# Fitting a minibinder to a bacterial UPF0235 protein

The surface this binder covers is a patch of beta strands and an adjoining loop on the bacterial UPF0235 protein A2Y70_05550. The strands display leucine, valine, threonine and histidine among charged side chains, most of them positive. The loop is made of glycine, alanine and serine, whose small size leaves the backbone within reach.

Target sequence: MATLLTVKVQPRAKAPGVEKLGPGVFRVRVVAAPEKGRANREVAERLAEYLDVPPSRLTLVRGAASSHKKFRLEP

Starting binder, a helical miniprotein of 87 residues: LDERFYRAVLRGFREVAREELRRRREEGEGELSEEELEEFFDRVDDLDYDEFARERGLSEEEERKYIIAFHMSIGNLSPEEQLRLVQ

Predicted structure:
């Protein structure tokens, strides 16, 4: 059973990290500039570390070009 | 969540999206494909957030409420559903 996670991304952060805002809702602060490829990879890596899962269990399913992203957490 | 934030989130999203759709129509751009529609609303999301949150100077708590309200409303809609909401 896959779980959908909602992420609000804050780029260019001096203090990167992950904050859980509610069930399945996270704010992720990243160092990368908002350029899509770099920020998207950093978001996935930080979220996976926060959740203690391998990054391969996270799939970006919406919001590649947006600060509002959805990831699917694979079983 | 506060009803005012919920309504403001929806109103802002609709206003920004409608202005962008009007601009496309005036410029003679064709209908959006399914993939183009997703990218369109992703852009609208960022524009709406910038206008609603940054220009108003929201406190950190108010910003958290905005993110959650967006998730529970607009963020749960497919791009096609978002288009229906705007039209």
């Amino acid at each position: 059973m896959a779980t959908l996670l909602t992420v609000k991304v804050q780029p260019r952060a001096k203090a990167p990290g992950v904050e859980k805002l509610g069930p399945g809702v996270f704010r992720v602060r990243v160092v990368a500039a908002p350029e899509k490829g770099r920020a998207n990879r950093e978001v996935a890596e930080r979220l996976a570390e926060y959740l203690d899962v391998p990054p391969s269990r996270l799939t970006l399913v919406r919001g590649a070009a947006s600060s509002h992203k959805k990831f699917r957490l694979e079983p | 969540l506060d009803e005012r934030f919920y309504r403001a989130v929806l109103r802002g999203f609709r206003e920004v999206a409608r202005e962008e759709l009007r601009r496309r129509r005036e410029e003679g751009e064709g209908e959006l494909s399914e993939e183009e529609l997703e990218e369109f609303f992703d852009r609208v999301d960022d524009l709406d957030y910038d206008e609603f949150a940054r220009e108003r100077g929201l406190s950190e708590e108010e910003e958290r409420k905005y993110i959650i309200a967006f998730h529970m409303s607009i963020g749960n809609l497919s791009p096609e559903e978002q288009l229906r909401l705007v039209q």

Every structure here is predicted, and each verdict on binding comes from a computed assessment of the interface, not from a measurement.

At the start, the binder's second helix lies against the target loop and nearby Arg62 and His68. Its third helix crosses the strands at target Thr6, Lys8, Leu21 and Val25, and forms salt bridges with Glu19 and Arg27. Each step mutates the best design so far and is compared with it.

Step 1. Binder Glu60 to Asn, in the third helix, is predicted to be harmless. The glutamate forms a salt bridge with target Arg27, which the shorter, neutral asparagine only grazes. New contacts elsewhere, including a hydrogen bond from binder Asn76 to target Lys70, may offset the loss. With no clear gain, Glu60 stays.

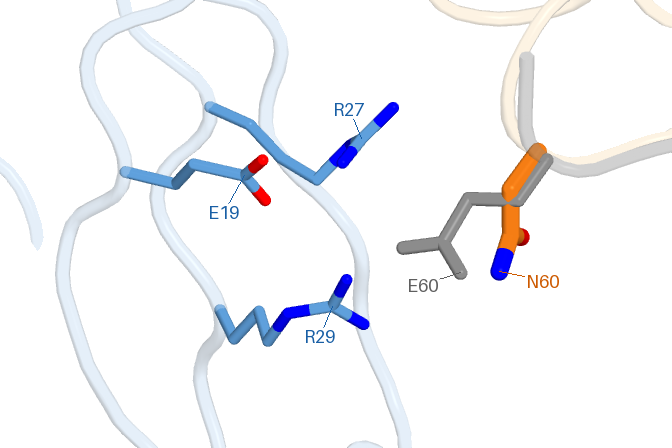
Binder Glu60 to Asn, with the old side chain in gray, the new one in orange, and target Glu19, Arg27 and Arg29 in blue. Throughout, dashed lines are the polar contacts of just the one model drawn; the text counts only contacts that most of the models share.

Step 2. Arg64 to Ile, Ile67 to Met and His71 to Phe, all in the binder's third helix, are together predicted to be very harmful. The original residues supply a salt bridge to target Glu19, packing against Leu21 and Lys8, and a hydrogen bond to Thr6. The variant cannot be placed reliably on the target. Its nonpolar replacements could make neither polar link, but no single mutation can be blamed.

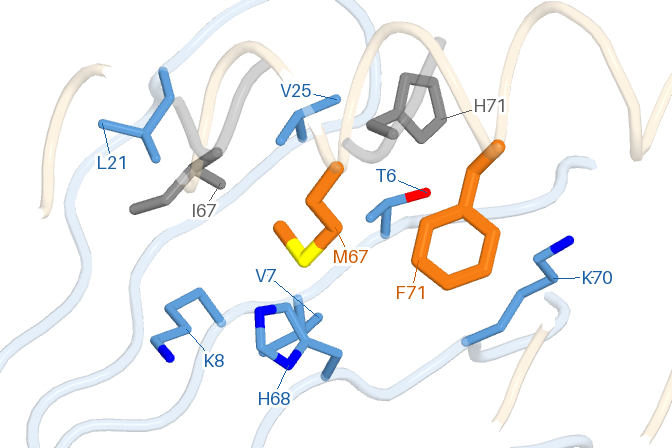
Binder His71 to Phe and Ile67 to Met, near target Thr6, Lys8, Leu21 and Val25.

Step 3. For binder Glu63 to Trp, also in the third helix, the predicted effect is harmful. Glu63 pairs with target Arg27, and with tryptophan there the binder's position becomes uncertain. Either the missing charge or the added bulk could be responsible.

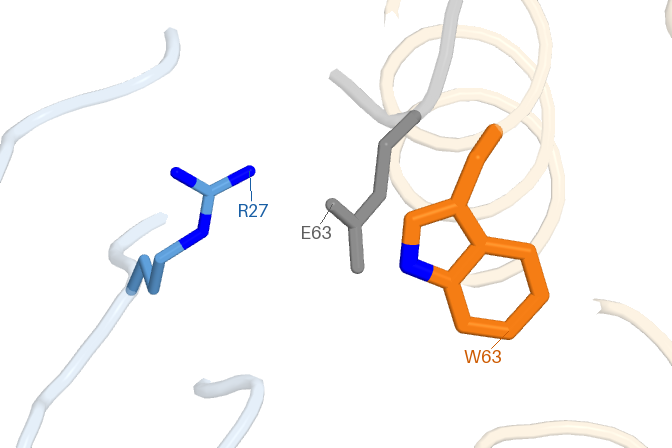
Binder Glu63 to Trp beside target Arg27, with the variant laid onto the earlier design's pose.

Step 4. Combining binder Glu38 to Arg, Glu63 to Asp and Gln82 to Ile is predicted to be very harmful. Glu38, in the second helix, rests against target Arg62, and Gln82, in the fourth, hydrogen bonds to it. No dependable complex emerges. Plausible causes include repulsion between arginines, the missing hydrogen bond and a shorter reach from position 63 to target Arg27.

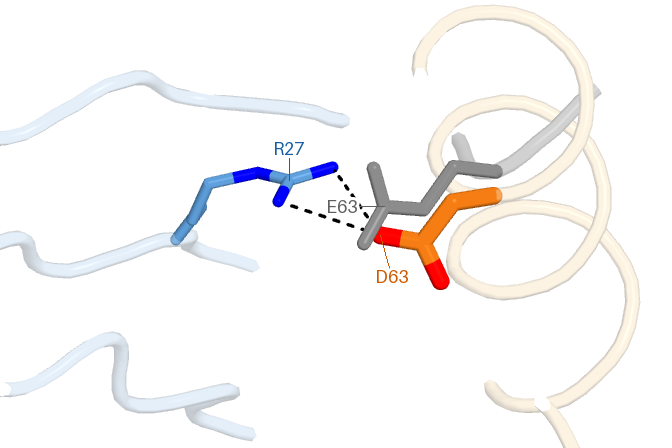
Binder Glu63 to Asp beside target Arg27.

Step 5. Binder Ser73 to Thr, in the third helix, is predicted to be helpful. Neither residue keeps a steady contact with the target, so the contacts do not explain the gain. The extra methyl group may act within the binder itself. Thr73 is carried forward.

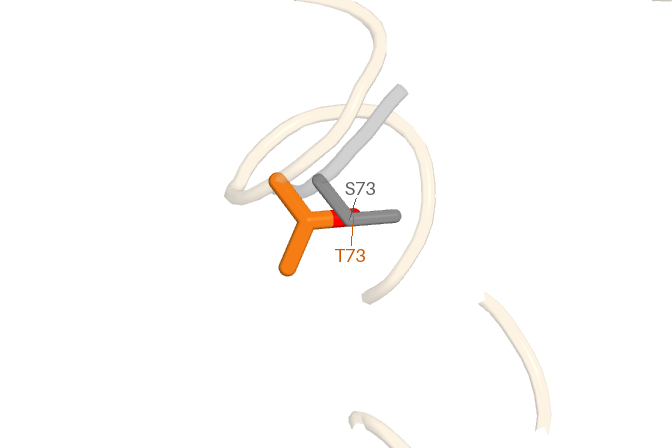
Binder Ser73 to Thr, with no target residue close enough to draw.

Step 6. Binder Asp45 to Lys, Asp46 to Arg and His71 to Asn come out as very harmful in the prediction. In the second helix, Asp45 leans on target His68 and Asp46 hydrogen bonds to Ser66, Ser67 and His68, while binder His71 covers target Thr6 and Val25. The variant has no trustworthy placement. Arginine cannot accept hydrogen bonds as aspartate does, which may be part of the trouble.

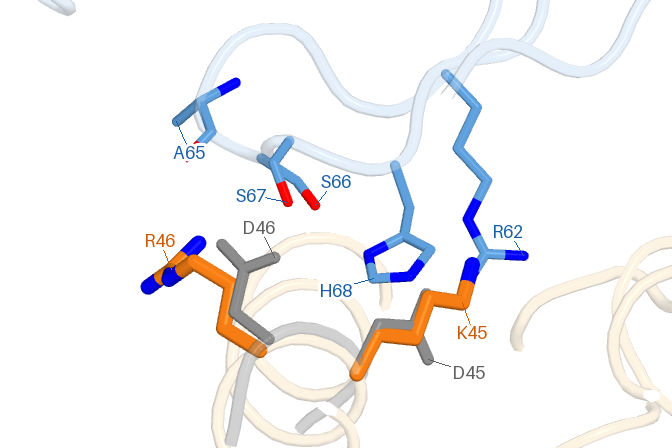
Binder Asp46 to Arg and Asp45 to Lys, laid onto the earlier design's pose near target Arg62, Ser66, Ser67 and His68.

Step 7. Binder Tyr66 to Ser, in the third helix, is predicted to be very harmful. The tyrosine only brushes target His68, yet without it the model cannot settle on a complex. So light a contact hardly explains the loss, and the large ring may instead support the binder's own fold.

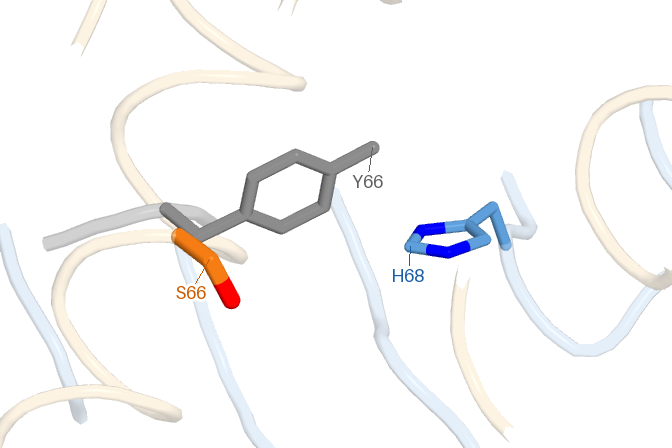
Binder Tyr66 to Ser near target His68.

Step 8. Together, binder Tyr49 to His, Ile68 to Val and Gly75 to Ile are predicted to be helpful. His49 keeps the tyrosine's contacts with target Lys8 and His68, and Val68 still meets target Leu21. Position 75, late in the third helix, trades a backbone hydrogen bond to target Lys70 for packing against Thr6 and His68. Binder Asp45 also gains a salt bridge to target Arg62, and binder His71 reaches target Val7 and Lys8. Added nonpolar contact is a plausible explanation, though no mutation is tested alone. All three are kept.

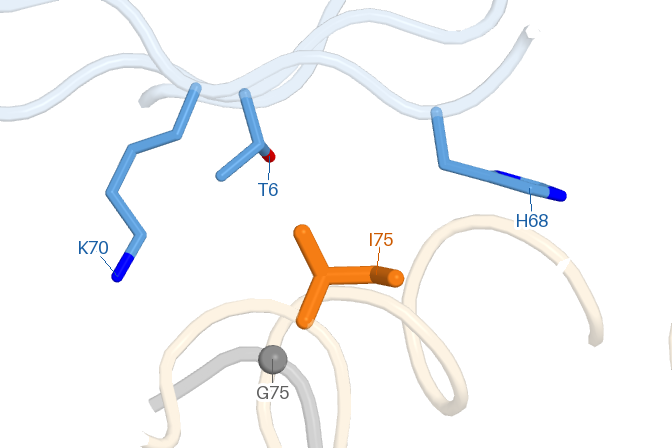
Binder Gly75 to Ile with target Thr6, His68 and Lys70.

Step 9. Binder Glu38 to Gln is expected to be harmful. Glutamate lies against target Arg62, whereas glutamine scarcely reaches it. Binder Pro79 also loses that arginine, and Ile75 gives up target Thr6 while gaining a backbone hydrogen bond to Arg62. The cost may come from this wider rearrangement as much as from the lost charge.

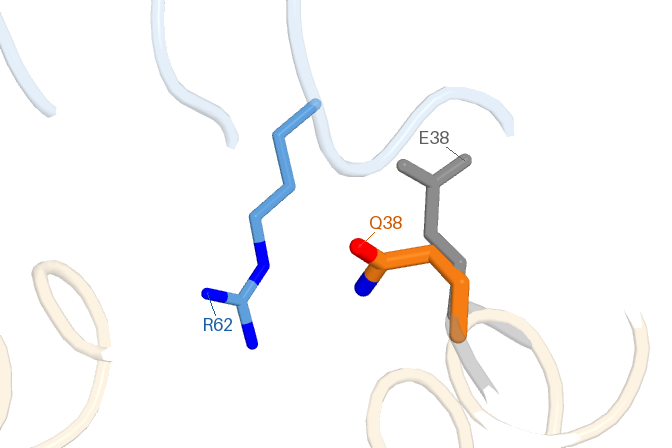
Binder Glu38 to Gln beside target Arg62.

Step 10. With binder Glu38 to Tyr, Ile67 to Tyr and Phe70 to His, the predicted result is very harmful. Beforehand, these positions touch target Arg62, Lys8 and Leu21, and His68, respectively. Afterwards, the docking is too uncertain to read. Crowding at position 67 or greater polarity at position 70 could disturb the third helix's fit against the strands.

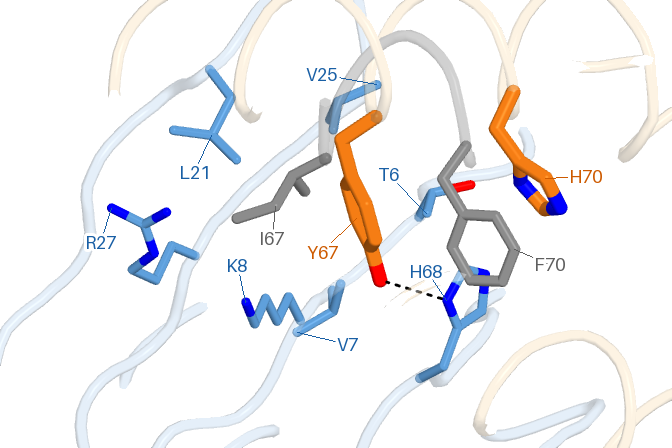
Binder Ile67 to Tyr and Phe70 to His, near target Lys8, Leu21 and His68.

Step 11. Binder Tyr6 to Lys, Asp46 to Pro and Asp48 to Ala are jointly predicted to be helpful. Positions 6 and 48, in the first and second helices, have no lasting target contact before or after. Proline gives up the hydrogen bonds to target Ser66 and Ser67 and rests on His68, while binder His49 loses target Lys8. These contacts do not account for the improvement. All three mutations enter the best design so far.

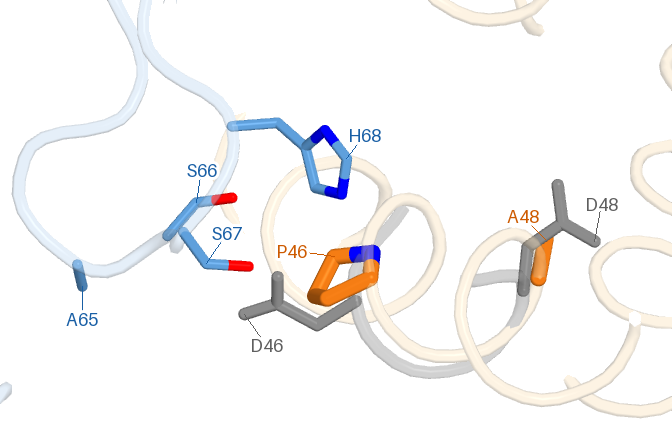
Binder Asp46 to Pro and Asp48 to Ala, with target Ala65, Ser66, Ser67 and His68.

Step 12. The combination of binder Pro46 to Glu, His71 to Met and Leu77 to Ile is predicted to be harmful. Glu46 gains hydrogen bonds to target Ser67 and His68, and Ile77, in a loop, preserves the backbone bond to target Arg62. Met71 covers much the same surface as histidine but loses its hydrogen bonds to target Thr6 and His68. That loss is one possible cause, though it is not isolated here.

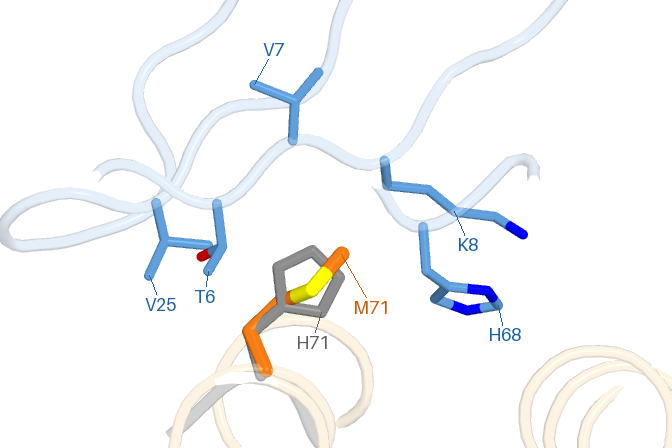
Binder His71 to Met among target Thr6, Val7, Lys8, Val25 and His68.

Step 13. On its own, binder Ile67 to Gln is predicted to be very harmful. Glutamine still touches target Lys8 and Leu21, but binder Glu60 loses its salt bridge to target Arg27. A flexible polar amide is probably a poor substitute for isoleucine against leucine and the hydrocarbon stem of lysine.

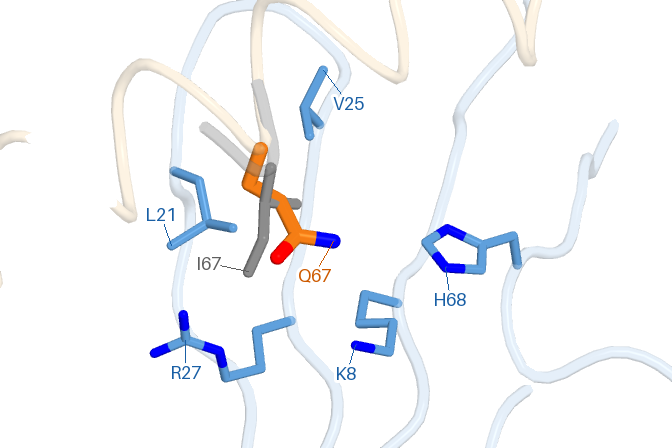
Binder Ile67 to Gln near target Lys8, Leu21, Val25 and Arg27.

Step 14. Binder Pro46 to Asp, which restores the starting residue, is predicted to be helpful. In place of proline's contact with target His68, aspartate nestles against Ser66 and hydrogen bonds to the side chain and backbone of Ser67. Binder His49 also regains target Lys8 and bonds to His68. A short carboxylate seems well suited to this loop, which suggests that the gain in step 11 comes from Lys6, Ala48 or both. Asp46 is carried forward.

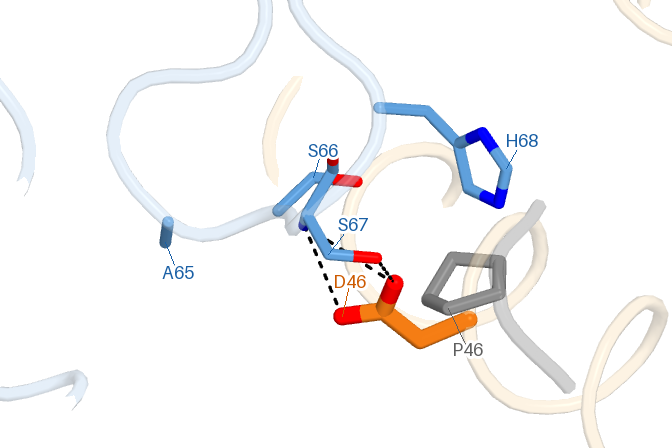
Binder Pro46 to Asp with target Ala65, Ser66, Ser67 and His68.

Step 15. Binder His71 to Tyr is computed to be very harmful. Tyrosine keeps the packing and adds hydrogen bonds to the backbone of target Val7 and Lys8, but drops the one to Thr6. Binder Asp42 loses contacts with the target loop, and His49 loses its bond to target His68. The larger ring may win its new contacts at the second helix's expense.

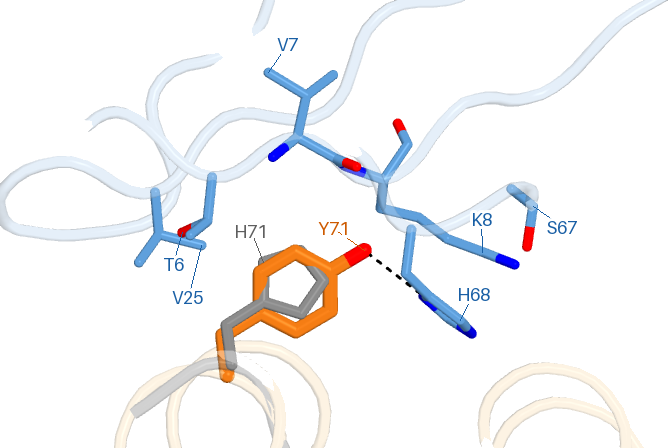
Binder His71 to Tyr among target Thr6, Val7, Lys8, Val25 and His68.

Step 16. Binder Arg64 to Ala is predicted to be harmless, with no real change either way. Alanine still meets target Leu21 but loses the salt bridge to Glu19. It also removes a positive charge from beside target Arg27, so lost attraction and relieved repulsion may cancel. Arg64 stays.

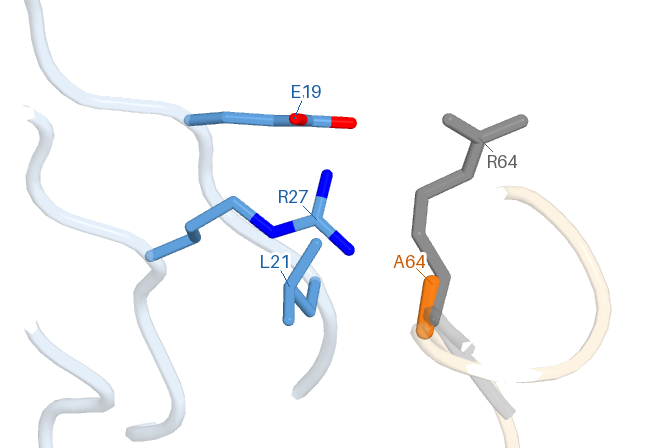
Binder Arg64 to Ala with target Glu19, Leu21 and Arg27.

Step 17. For binder Phe41 to Asp, in the second helix, the predicted effect is very harmful. Phenylalanine only skims target Arg62, while aspartate forms a salt bridge with it. However, binder Asp42 loses its own bridge to that arginine and its backbone bond to target Ser66, and binder Leu77 loses its bond to Arg62. The new acid seems to compete with existing partners, and removing the ring may also loosen the binder's core.

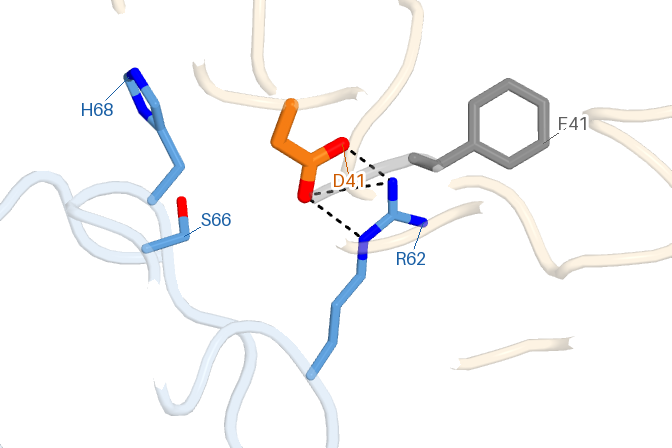
Binder Phe41 to Asp near target Arg62, Ser66 and His68, with the old binder laid onto the new pose.

Step 18. Binder Glu38 to Tyr, this time alone, is predicted to be harmless. By now the glutamate makes only glancing contact with target Val61, Arg62 and Gly63. Tyrosine lies against Arg62 while binder Asp42 loses its salt bridge there, perhaps an even trade. This points toward the other mutations as the problem in step 10, although the design has changed since then. Glu38 stays.

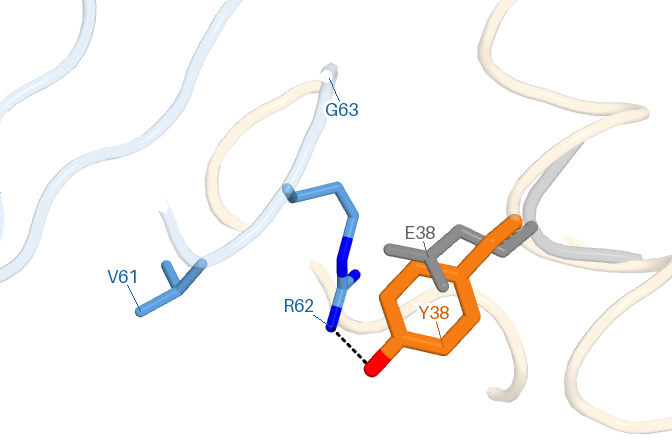
Binder Glu38 to Tyr with target Val61, Arg62 and Gly63.

Step 19. Binder Asp42 to Glu, Asp46 to Asn and Ile67 to Val are together predicted to be very harmful. Glu42 bonds to the backbone of target Gly63 but loses Arg62 and Ser66. Asn46 bonds to both target serines but no longer to the Ser67 backbone. Val67 keeps isoleucine's partners, while binder Glu60 loses target Arg27. Each swap is chemically conservative, so exact length and charge appear to matter at one or more of these positions.

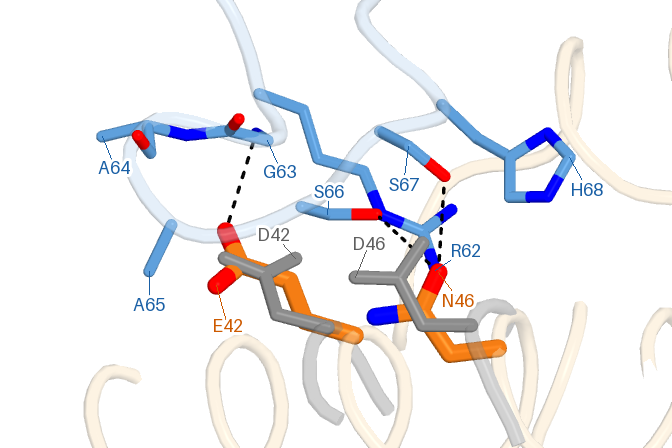
Binder Asp42 to Glu and Asp46 to Asn along target Arg62 through His68.

The best design overall comes from step 14 and is predicted to bind far better than the start, with a confidently modelled interface. It carries Tyr6 to Lys, Asp48 to Ala, Tyr49 to His, Ile68 to Val, Ser73 to Thr and Gly75 to Ile.

Final binder: LDERFKRAVLRGFREVAREELRRRREEGEGELSEEELEEFFDRVDDLAHDEFARERGLSEEEERKYIVAFHMTIINLSPEEQLRLVQ

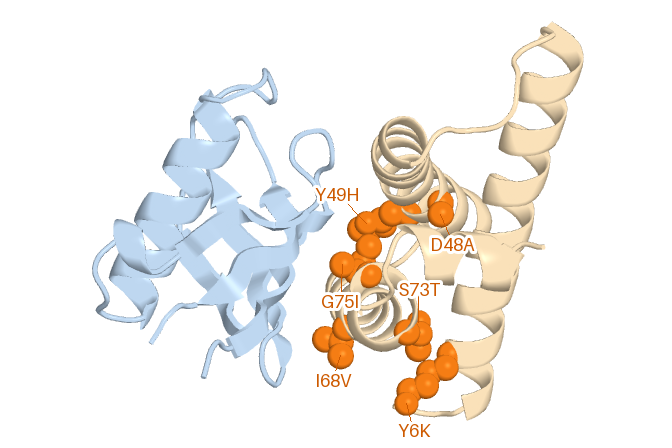
The whole final complex, with the target in pale blue, the binder in pale orange and side chains that differ from the start as orange spheres.

Along the target's loop, the predictions favor short acids on the binder: Asp42 and Asp45 to pair with target Arg62, and Asp46 to hydrogen bond with Ser67. Binder Leu77, Pro79 and Gln82 complete the setting around that arginine. Over the strands, they favor nonpolar side chains at binder positions 67, 68, 70 and 75, especially isoleucine at 67, against target Thr6, Lys8, Leu21 and His68. Histidines at binder positions 49 and 71 combine packing with hydrogen bonding.

The salt bridges from binder Glu60 and Arg64 each look replaceable, whereas Phe41 and Tyr66 are worth keeping despite little target contact. The predictions argue against glutamine at binder position 38 or 67, tryptophan at 63, tyrosine at 71 and an acid at 41. More broadly, they disfavor adding a contact at the cost of several that already hold the second helix against the target.